How a Small Helical Binder Meets VapC

Our target is Ribonuclease VapC from Bacteroidota, the toxin half of a toxin–antitoxin pair, and our binder is a 75-residue minibinder. Everything here, structures and outcomes alike, is a structure model's opinion of the interface; nothing has been measured in a laboratory.

Target sequence: MDKKALILCDTNIIVDYFREDPTIRKELDHIGFDRLSISAVTEAELYQGMYKKETRATKELINKFSIIHIDKYISQRFTQLLFEYYGGRLLIGDAAIAATALDMDLQLYTRNTKDFKFIKGIRLYKPKTNKIPTGH
Starting design: MTAEERLAELLALYEKAAAVNDKLQGGNPEAKKAHNEIKLQVLSKEQSVKNGADIPEEDYEELKAMILEFLAKFG

Folding the sequences together gives this model.
């Protein structure tokens, strides 16, 4: 088993996986689900955005990931980030995900690096399989 | 020992580590960092068992030792 640390996926990665994006599917298979995690906020966003007919499939997908809940330390960092980046581009959901990554010292996997890269201390996961042709 | 028996022991030890960390209330950054590392590894093993995977003896012994060291140092 790979001893590498967990990787935190933002909500859009999970949505892309659900929609069978081949790049995301290949990358998550490469990482392995025992190294993949999501914030409880991502779980909430997935439920908020799902269609009623998707309820079972959404729950089954979420169960593949370790869920990192918002404890008092993540909560404190979450509010500090929103204060520090007041009036900027940092949305509440993104702040909660970033706070989780910062407090737990996790790499964040996102396709929207511009939404996170300005956050001091954030570590963005660099996909390993995007350099391999997917032409079939 | 089965993967589920190993996981149960690790979770019980982790609960003790979590209680120690809660008692410190963030006043010891070294303890918080060590606790977070334990938490992430326990979460990973829990997910592995949920997915039907084993917890190899080496991984089990390493994580167990890490938690016991935390408890000895900060408990």
């Amino acid at each position: 088993m790979d001893k590498k640390a967990l990787i935190l996926c933002d909500t859009n990665i999970i949505v892309d996986y659900f929609r069978e994006d081949p790049t995301i599917r290949k990358e998550l298979d490469h990482i392995g689900f025992d190294r993949l995690s999501i914030s409880a906020v991502t779980e909430a966003e997935l439920y908020q955005g799902m269609y009623k007919k998707e309820t079972r499939a959404t729950k089954e997908l979420i169960n593949k990931f370790s869920i990192i809940h918002i404890d008092k330390y993540i909560s404190q960092r979450f509010t500090q980030l929103l204060f520090e980046y007041y009036g900027g581009r940092l949305l509440i959901g993104d702040a909660a995900i970033a706070a989780t990554a910062l407090d737990m010292d996790l790499q964040l996997y996102t396709r929207n690096t511009k939404d996170f890269k300005f956050i001091k201390g954030i570590r963005l996961y660099k996909p390993k399989t995007n350099k391999i042709p997917t032409g079939h | 020992m089965t993967a589920e028996e190993r996981l149960a022991e690790l979770l019980a030890l982790y609960e003790k580590a979590a209680a120690v960390n809660d008692k410190l209330q963030g006043g010891n950054p070294e303890a918080k960092k060590a606790h977070n590392e334990i938490k992430l590894q326990v979460l990973s093993k829990e997910q592995s068992v949920k997915n039907g995977a084993d917890i190899p003896e080496e991984d089990y012994e390493e994580l167990k030792a890490m938690i016991l060291e935390f408890l000895a140092k900060f408990g």

How does the starting design sit? Mostly through its second helix. At one end, Lys32 packs on the target's Tyr73 and forms a salt bridge with Asp103, while the backbone of Gly26, in the loop before the helix, hydrogen-bonds Tyr73. In the middle, Asn36 hydrogen-bonds the backbone of Asp103 and packs on Met104, Lys39 pairs with Asp71, and Leu40 packs on Leu6, Met104 and Leu106. Further along, the backbone of Leu43 bonds Ser66, Ser44 reaches the backbone of Asp34, and Gln47 and Lys50 reach the strand-edge region around Asn63, Lys64 and Phe65. This is the first current lead, and each mutant is compared with whichever design holds that place.

How does binding shift, if at all, when the middle of helix 2 takes N36G, K39I and L40F together? The old residues are the polar Asn36, the charged Lys39 and the greasy Leu40 just described. The prediction is a large shift downward, so the lead stays. The model no longer places these residues with confidence, so there are no new contacts to read. Losing Asn36's polar side chain and Lys39's charge may both hurt, but the replacements came together and none can be blamed alone.

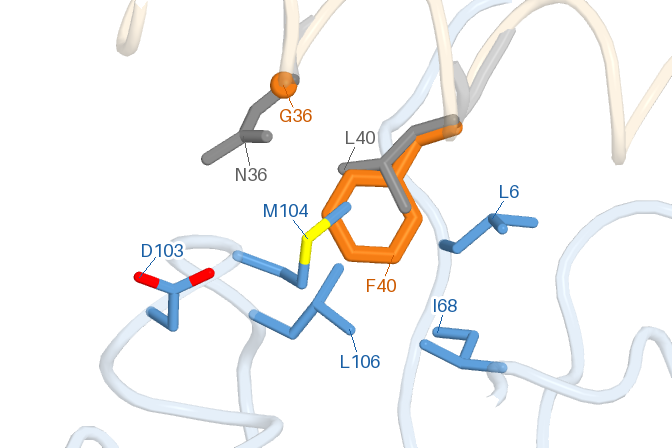
N36G and L40F near the target's Leu6, Ile68, Asp103, Met104 and Leu106, with the old side chains gray, the new ones orange and the target's residues blue. Dashes in these pictures mark polar contacts in a single prediction; the text follows the consensus of the predictions, so the two can differ.

Should we expect G26F, K32R and D59E to boost binding? Gly26 offers only its backbone to Tyr73, Lys32 pairs with Asp103, and Asp59, on helix 3, makes only slight contact with the target's Lys3. No, the model expects about the same binding, and the lead is unchanged. Yet Phe26 now packs on Lys72, Tyr73 and Gln76, Arg32 pairs with both Asp71 and Asp103, and Glu59 forms a salt bridge with Lys3. The contacts look richer, and they don't explain why the prediction fails to rise.

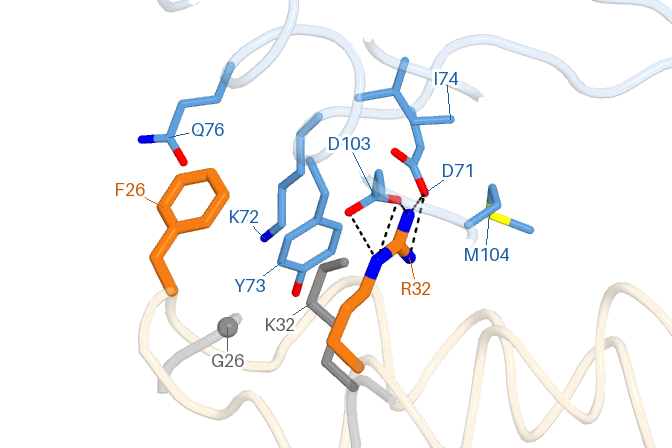
G26F and K32R beside the target's Asp71, Lys72, Tyr73, Ile74, Gln76, Asp103 and Met104.

Is the mutant with L40M, L43Y and K45V a gain or a loss? Leu40 sits in the greasy patch of Leu6, Met104 and Leu106, Leu43 holds Ser66 through its backbone, and Lys45 has no steady contact. Seemingly a loss, and a large one by the model's reckoning; the lead stays. No trustworthy placement remains to show what the new side chains do. One possible reason is that tyrosine is bulkier and more polar than the leucine it replaces at 43.

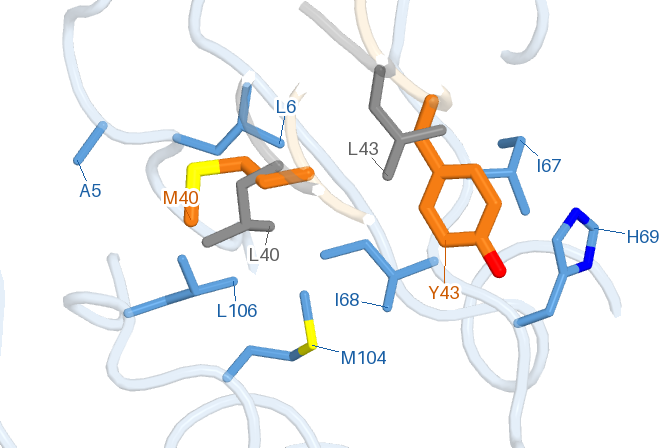
L40M and L43Y near the target's Ala5, Leu6, Ile67, Ile68, His69, Met104 and Leu106.

Would D22Q, L43F and Q47D strengthen the grip? Asp22 lightly brushes Lys72, Leu43 bonds Ser66 through its backbone, and Gln47 hydrogen-bonds the backbone of Asn63 and Lys64 while packing on Phe65. No, the predicted grip is plainly weaker, and the lead stays. The new contacts cannot be read with confidence. Aspartate is shorter than glutamine and carries a charge, so it may not replace Gln47's reach, though the other replacements could share the blame.

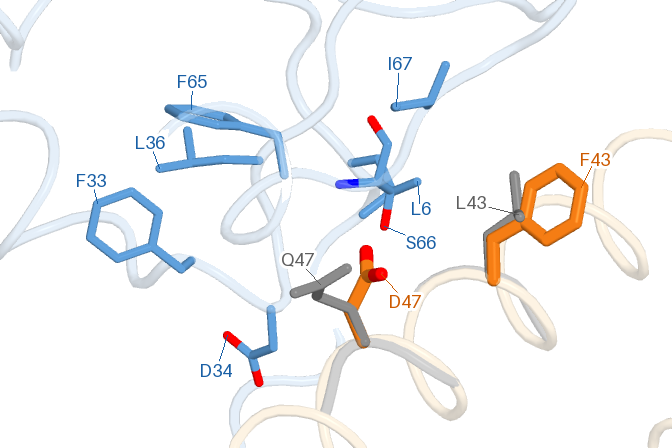
L43F and Q47D near the target's Leu6, Phe33, Asp34, Leu36, Phe65, Ser66 and Ile67.

What shift does the mutant with S44N and Q47W bring? Ser44 hydrogen-bonds the backbone of Asp34, and Gln47 has the contacts we have just met. Essentially none is predicted, and the lead is kept. Trp47 still hydrogen-bonds the target's backbone, now at Phe33 and Lys64, and packs on Phe33, Asp34 and Phe65. Asn44 keeps only a light touch on Asp34, while Leu43 loses its bond to Ser66. Perhaps the large aromatic surface of tryptophan offsets those losses.

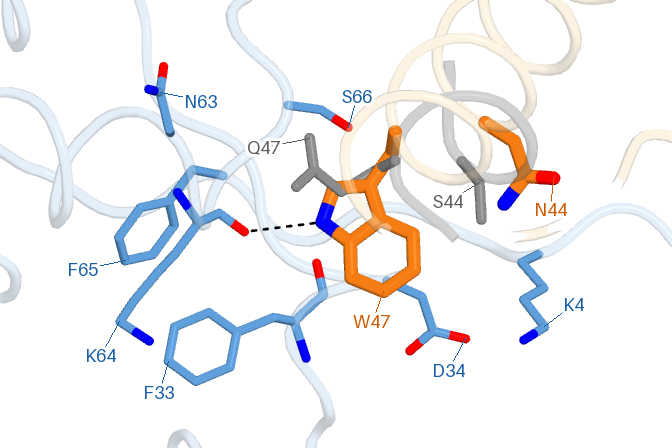
S44N and Q47W near the target's Lys4, Phe33, Asp34, Asn63, Lys64, Phe65 and Ser66.

Do Q25D and K32R boost binding? Gln25, in the loop, only grazes Lys72 and Tyr73; Lys32 packs on Tyr73 and pairs with Asp103. Yes, a plain boost is predicted, and this mutant becomes the current lead. Asp25 now forms a salt bridge with Lys72, while Arg32 keeps the contacts Lys32 had. The new charge pair at 25 is the visible difference and a likely reason, though the pair of replacements was not separated.

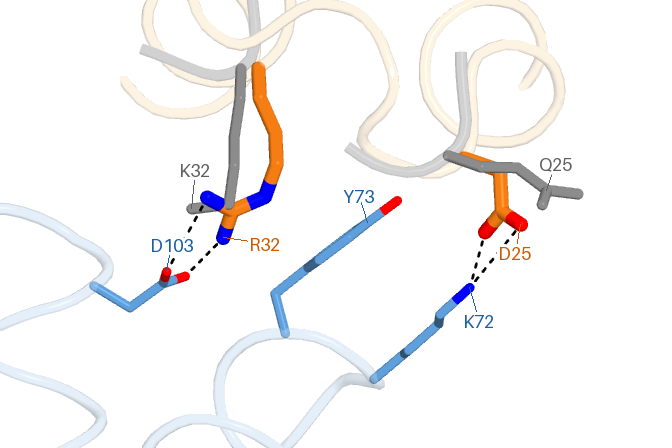
Q25D and K32R beside the target's Lys72, Tyr73 and Asp103.

Now N36D, L40R and Q47M: gain or loss? In the current lead Asn36 still bonds the backbone of Asp103, Leu40 packs on Met104 and Leu106, and Gln47 holds the backbone of Asn63 and Lys64. Seemingly a loss, with a large predicted drop; the lead stays. The new side chains have no reliable placement. Asp36 would bring a negative charge near the target's own Asp103, and that repulsion is a reasonable suspect among the three.

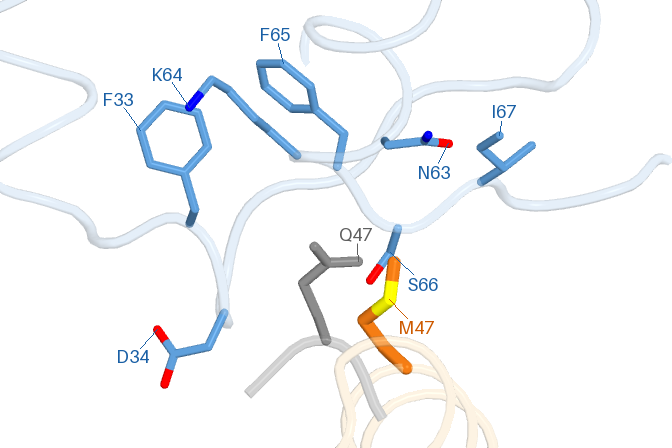
Q47M near the target's Phe33, Asp34, Asn63, Lys64, Phe65, Ser66 and Ile67.

Would D25V, R32L and K39Y strengthen the hold? Asp25 pairs with Lys72, Arg32 with Asp103, and Lys39 now packs on Met104. No, the model sees a plainly weaker hold, and the lead stays. Val25 touches nothing steadily and Leu32 keeps only Tyr73, although Tyr39 gains a hydrogen bond to the backbone of His69. The likely reason is that greasy side chains cannot replace the lost charge pairs.

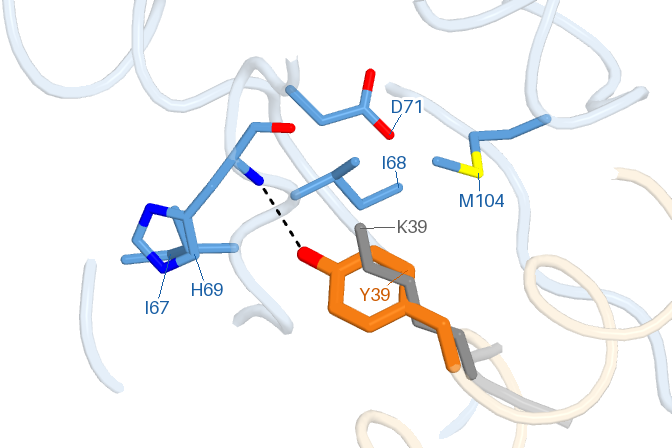
K39Y near the target's Ile67, Ile68, His69, Asp71 and Met104.

How does binding move with N36Y and K39H? Asn36 holds the backbone of Asp103 and packs on Met104, and Lys39 packs on Met104 too. It moves sharply downward in the prediction, leaving the lead in place. The new contacts are too uncertain to describe. Tyrosine is much larger than asparagine, so crowding at 36 is possible, but His39 came with it.

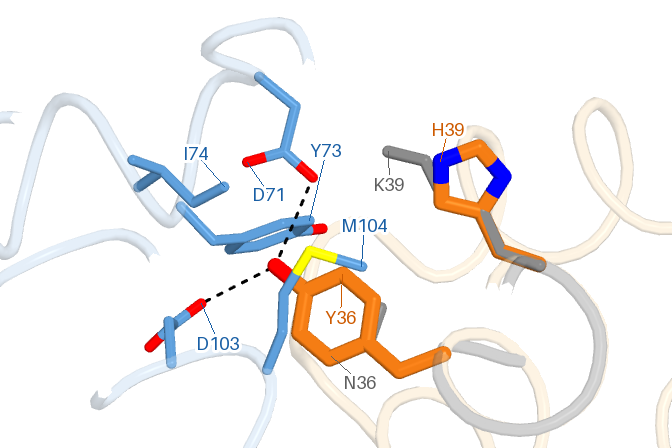
N36Y and K39H near the target's Asp71, Tyr73, Ile74, Asp103 and Met104.

Can we expect a boost from R32I, K39I and Q41M? Arg32 pairs with Asp103, Lys39 packs on Met104, and Gln41 lightly touches Met1. No, a large decline is expected, and the lead stays. Again the model offers no dependable contacts. Isoleucine at 32 carries no charge to answer Asp103, which may be part of the reason.

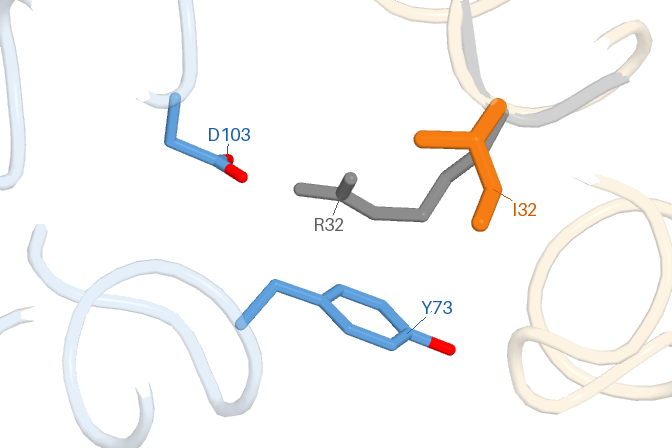
R32I beside the target's Tyr73 and Asp103.

What of D25Q, R32Q and D59E, a gain or a loss? Asp25 pairs with Lys72, Arg32 with Asp103, and Asp59 has no steady contact in this lead. Seemingly a large loss, by prediction; the lead stays. Gln25 only grazes Lys72 and Tyr73, Gln32 packs on Tyr73 without reaching Asp103, and Glu59 touches nothing steadily. Glutamine is polar but uncharged, so the lost salt bridges are the likeliest reason.

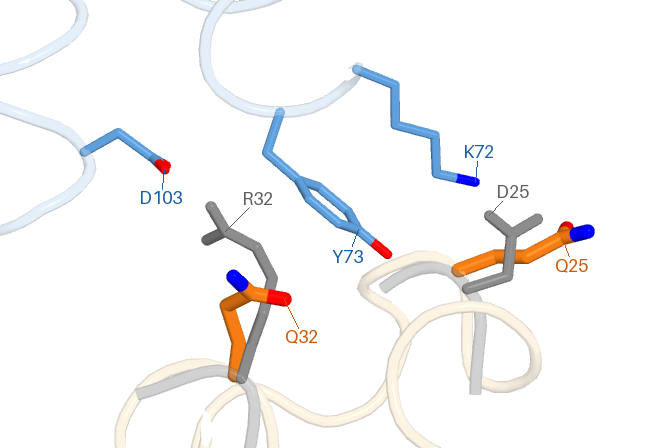
D25Q and R32Q beside the target's Lys72, Tyr73 and Asp103.

Does the binder grip better with D25Y and S48N? Asp25 holds Lys72 by charge, and Ser48 lightly touches Asp34. No, the predicted grip is far weaker, and the lead stays. Tyr25 packs on Lys72 and its backbone bonds Tyr73, while Asn48 is as slight as before. Elsewhere Leu43 loses Ser66 and Ser44 loses Asp34. Packing may not make up for the missing negative charge, but the contacts don't fully explain so large a drop.

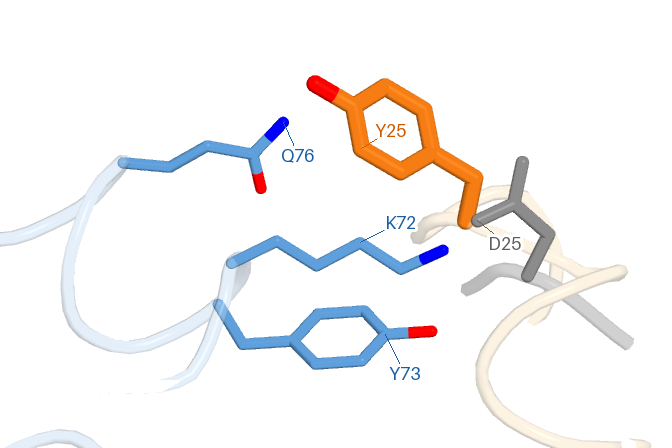
D25Y near the target's Lys72, Tyr73 and Gln76.

And if D25N and R32H are made together, does binding shift? The same charged pair, Asp25 and Arg32, is being replaced. No real shift is predicted, and the lead is kept. Asn25 hydrogen-bonds Lys72, and His32 hydrogen-bonds Asp103 while packing on it and Tyr73. Polar side chains that still reach both partners may be enough to hold level.

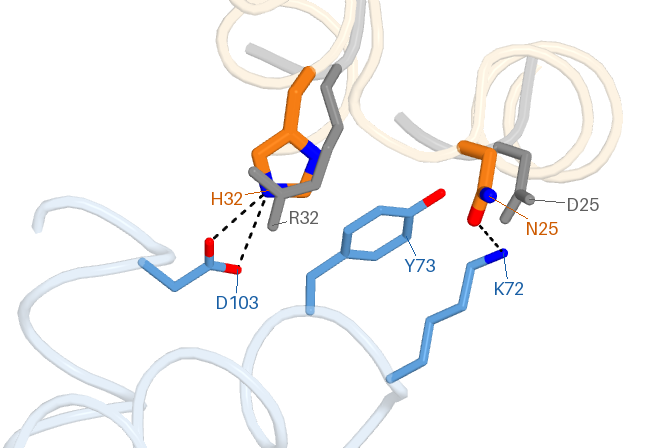
D25N and R32H beside the target's Lys72, Tyr73 and Asp103.

Should G26F, L40V and K45Y raise binding? Gly26 gives a backbone bond to Tyr73, Leu40 packs on Met104 and Leu106, and Lys45 has no steady contact. Yes, a plain rise is predicted, and this mutant becomes the current lead. Phe26 packs on Lys72, Tyr73 and Gln76, Val40 shifts to Leu6, and Tyr45 still touches nothing steadily. Asp22 also gains a salt bridge with Lys72. Phe26's aromatic surface probably helps, but the same replacement came out level in other company, so the credit stays shared.

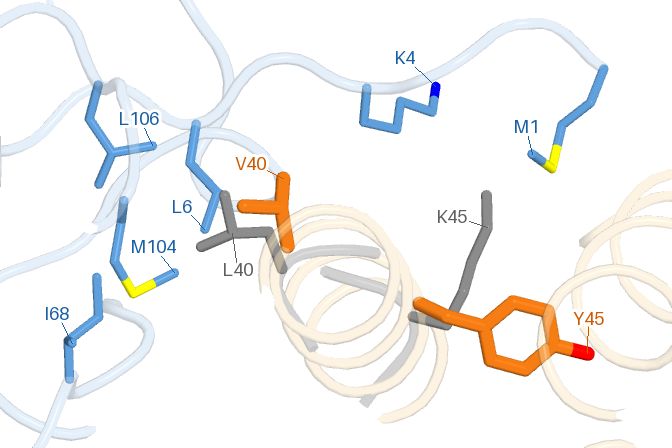
L40V and K45Y near the target's Met1, Lys4, Leu6, Ile68, Met104 and Leu106.

Are L24A, A53R and D59E a gain or a loss? None of the old residues, Leu24, Ala53 or Asp59, has a steady contact. Seemingly a gain, a plain one in the model's view, and the mutant becomes the current lead. Arg53 forms a salt bridge with Asp34, despite lying near the like-charged Lys4. Ala24 and Glu59 make only slight contacts, with Tyr73 and Lys4. The new charge pair at 53 is the likeliest reason, though it was not tested alone.

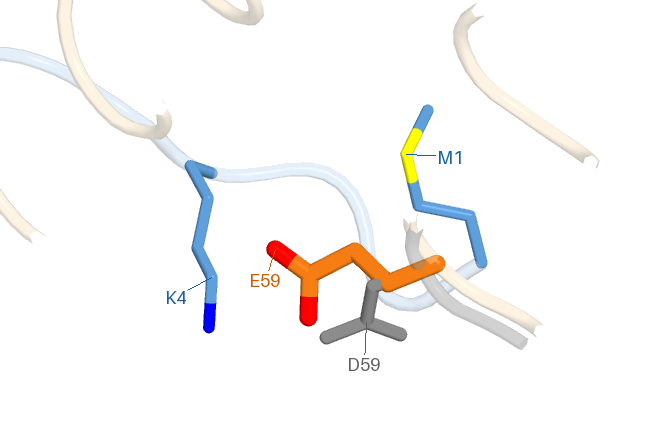
D59E near the target's Met1 and Lys4.

Would F26H, R32I and E62V tighten the hold? Phe26 packs on Lys72, Tyr73 and Gln76, Arg32 now pairs with both Asp71 and Asp103, and Glu62, on helix 3, packs on Met1. No, the hold is predicted to be plainly weaker, and the lead stays. None of the new side chains has a steady contact, and the whole binder is placed differently. Losing Arg32's charge is a likely contributor, but it cannot be separated from the rest.

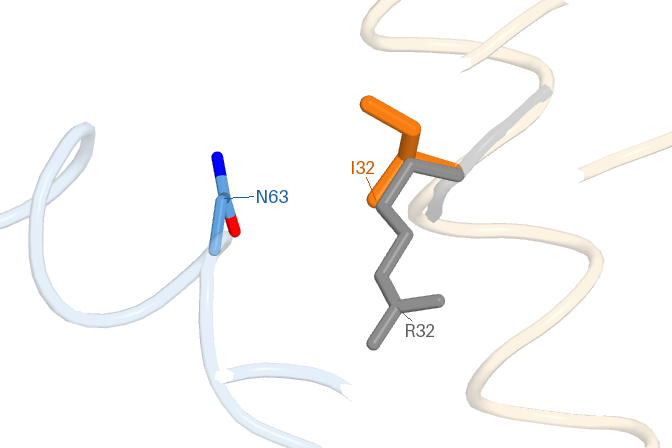
R32I, with the target's Asn63 drawn.

How does binding respond to N21Q, A24V and R32G? Asn21 packs on Tyr73 and bonds it through its backbone, Ala24 barely meets Tyr73, and Arg32 holds Asp71 and Asp103. It falls a long way in the prediction, so the lead stays. Gln21 keeps the old contacts and adds a hydrogen bond to Tyr73, but Val24 and Gly32 touch nothing steadily. Lys39 picks up Asp71, apparently without making good the loss of Arg32's side chain.

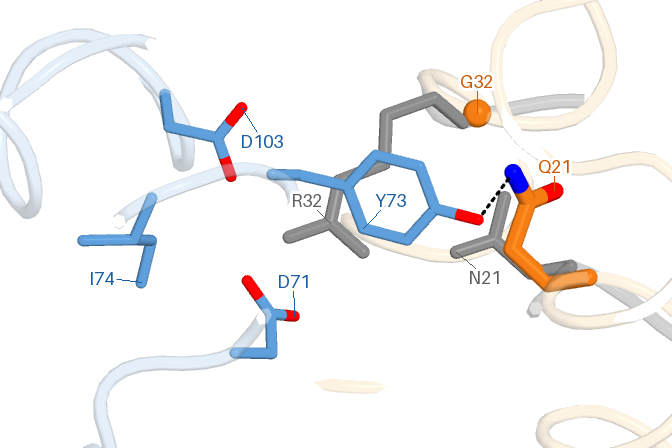
N21Q and R32G near the target's Asp71, Tyr73, Ile74 and Asp103.

The overall best is therefore the mutant that brought in L24A, A53R and D59E, on top of Q25D, K32R, G26F, L40V and K45Y. It is predicted to bind far better than the starting design.

Final design: MTAEERLAELLALYEKAAAVNDKADFGNPEARKAHNEIKVQVLSYEQSVKNGRDIPEEEYEELKAMILEFLAKFG

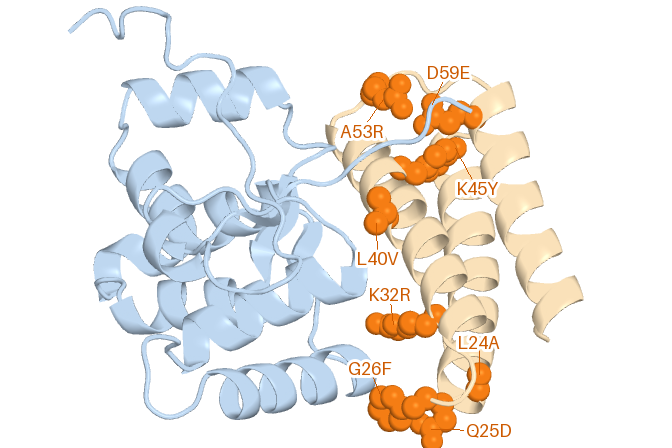
The whole final complex, with the target pale blue, the binder pale orange and the side chains that differ from the start shown as orange spheres.

What, then, does this target want from a binder? The predictions favor charge matched to charge at the Tyr73 end. Position 32 wants a positive side chain that answers Asp103 and, at best, Asp71 too; histidine held level, while every mutant with leucine, isoleucine, glutamine or glycine there fell. Position 25 favors aspartate facing Lys72. Asparagine held level, while valine, glutamine and tyrosine came with losses, always alongside other replacements. Phenylalanine at 26 offers aromatic packing beside them, with one level result and one gain.

In the middle of helix 2, the predictions favor keeping Asn36, since glycine, aspartate and tyrosine all came with large losses, and keeping Lys39, whose replacements also never helped. Position 40 suits a modest greasy side chain: valine came with a gain, whereas phenylalanine, methionine and arginine came with large losses. Leucine looks best kept at 43. At 47, a side chain that can hydrogen-bond the target's backbone seems to matter, as glutamine and tryptophan do; aspartate and methionine fared worse. At the far edge, arginine at 53 can answer Asp34.

What to avoid, then, is stripping charge from 25 and 32 or disturbing 36. Because the replacements always came in groups, these remain well-supported suspicions rather than isolated effects.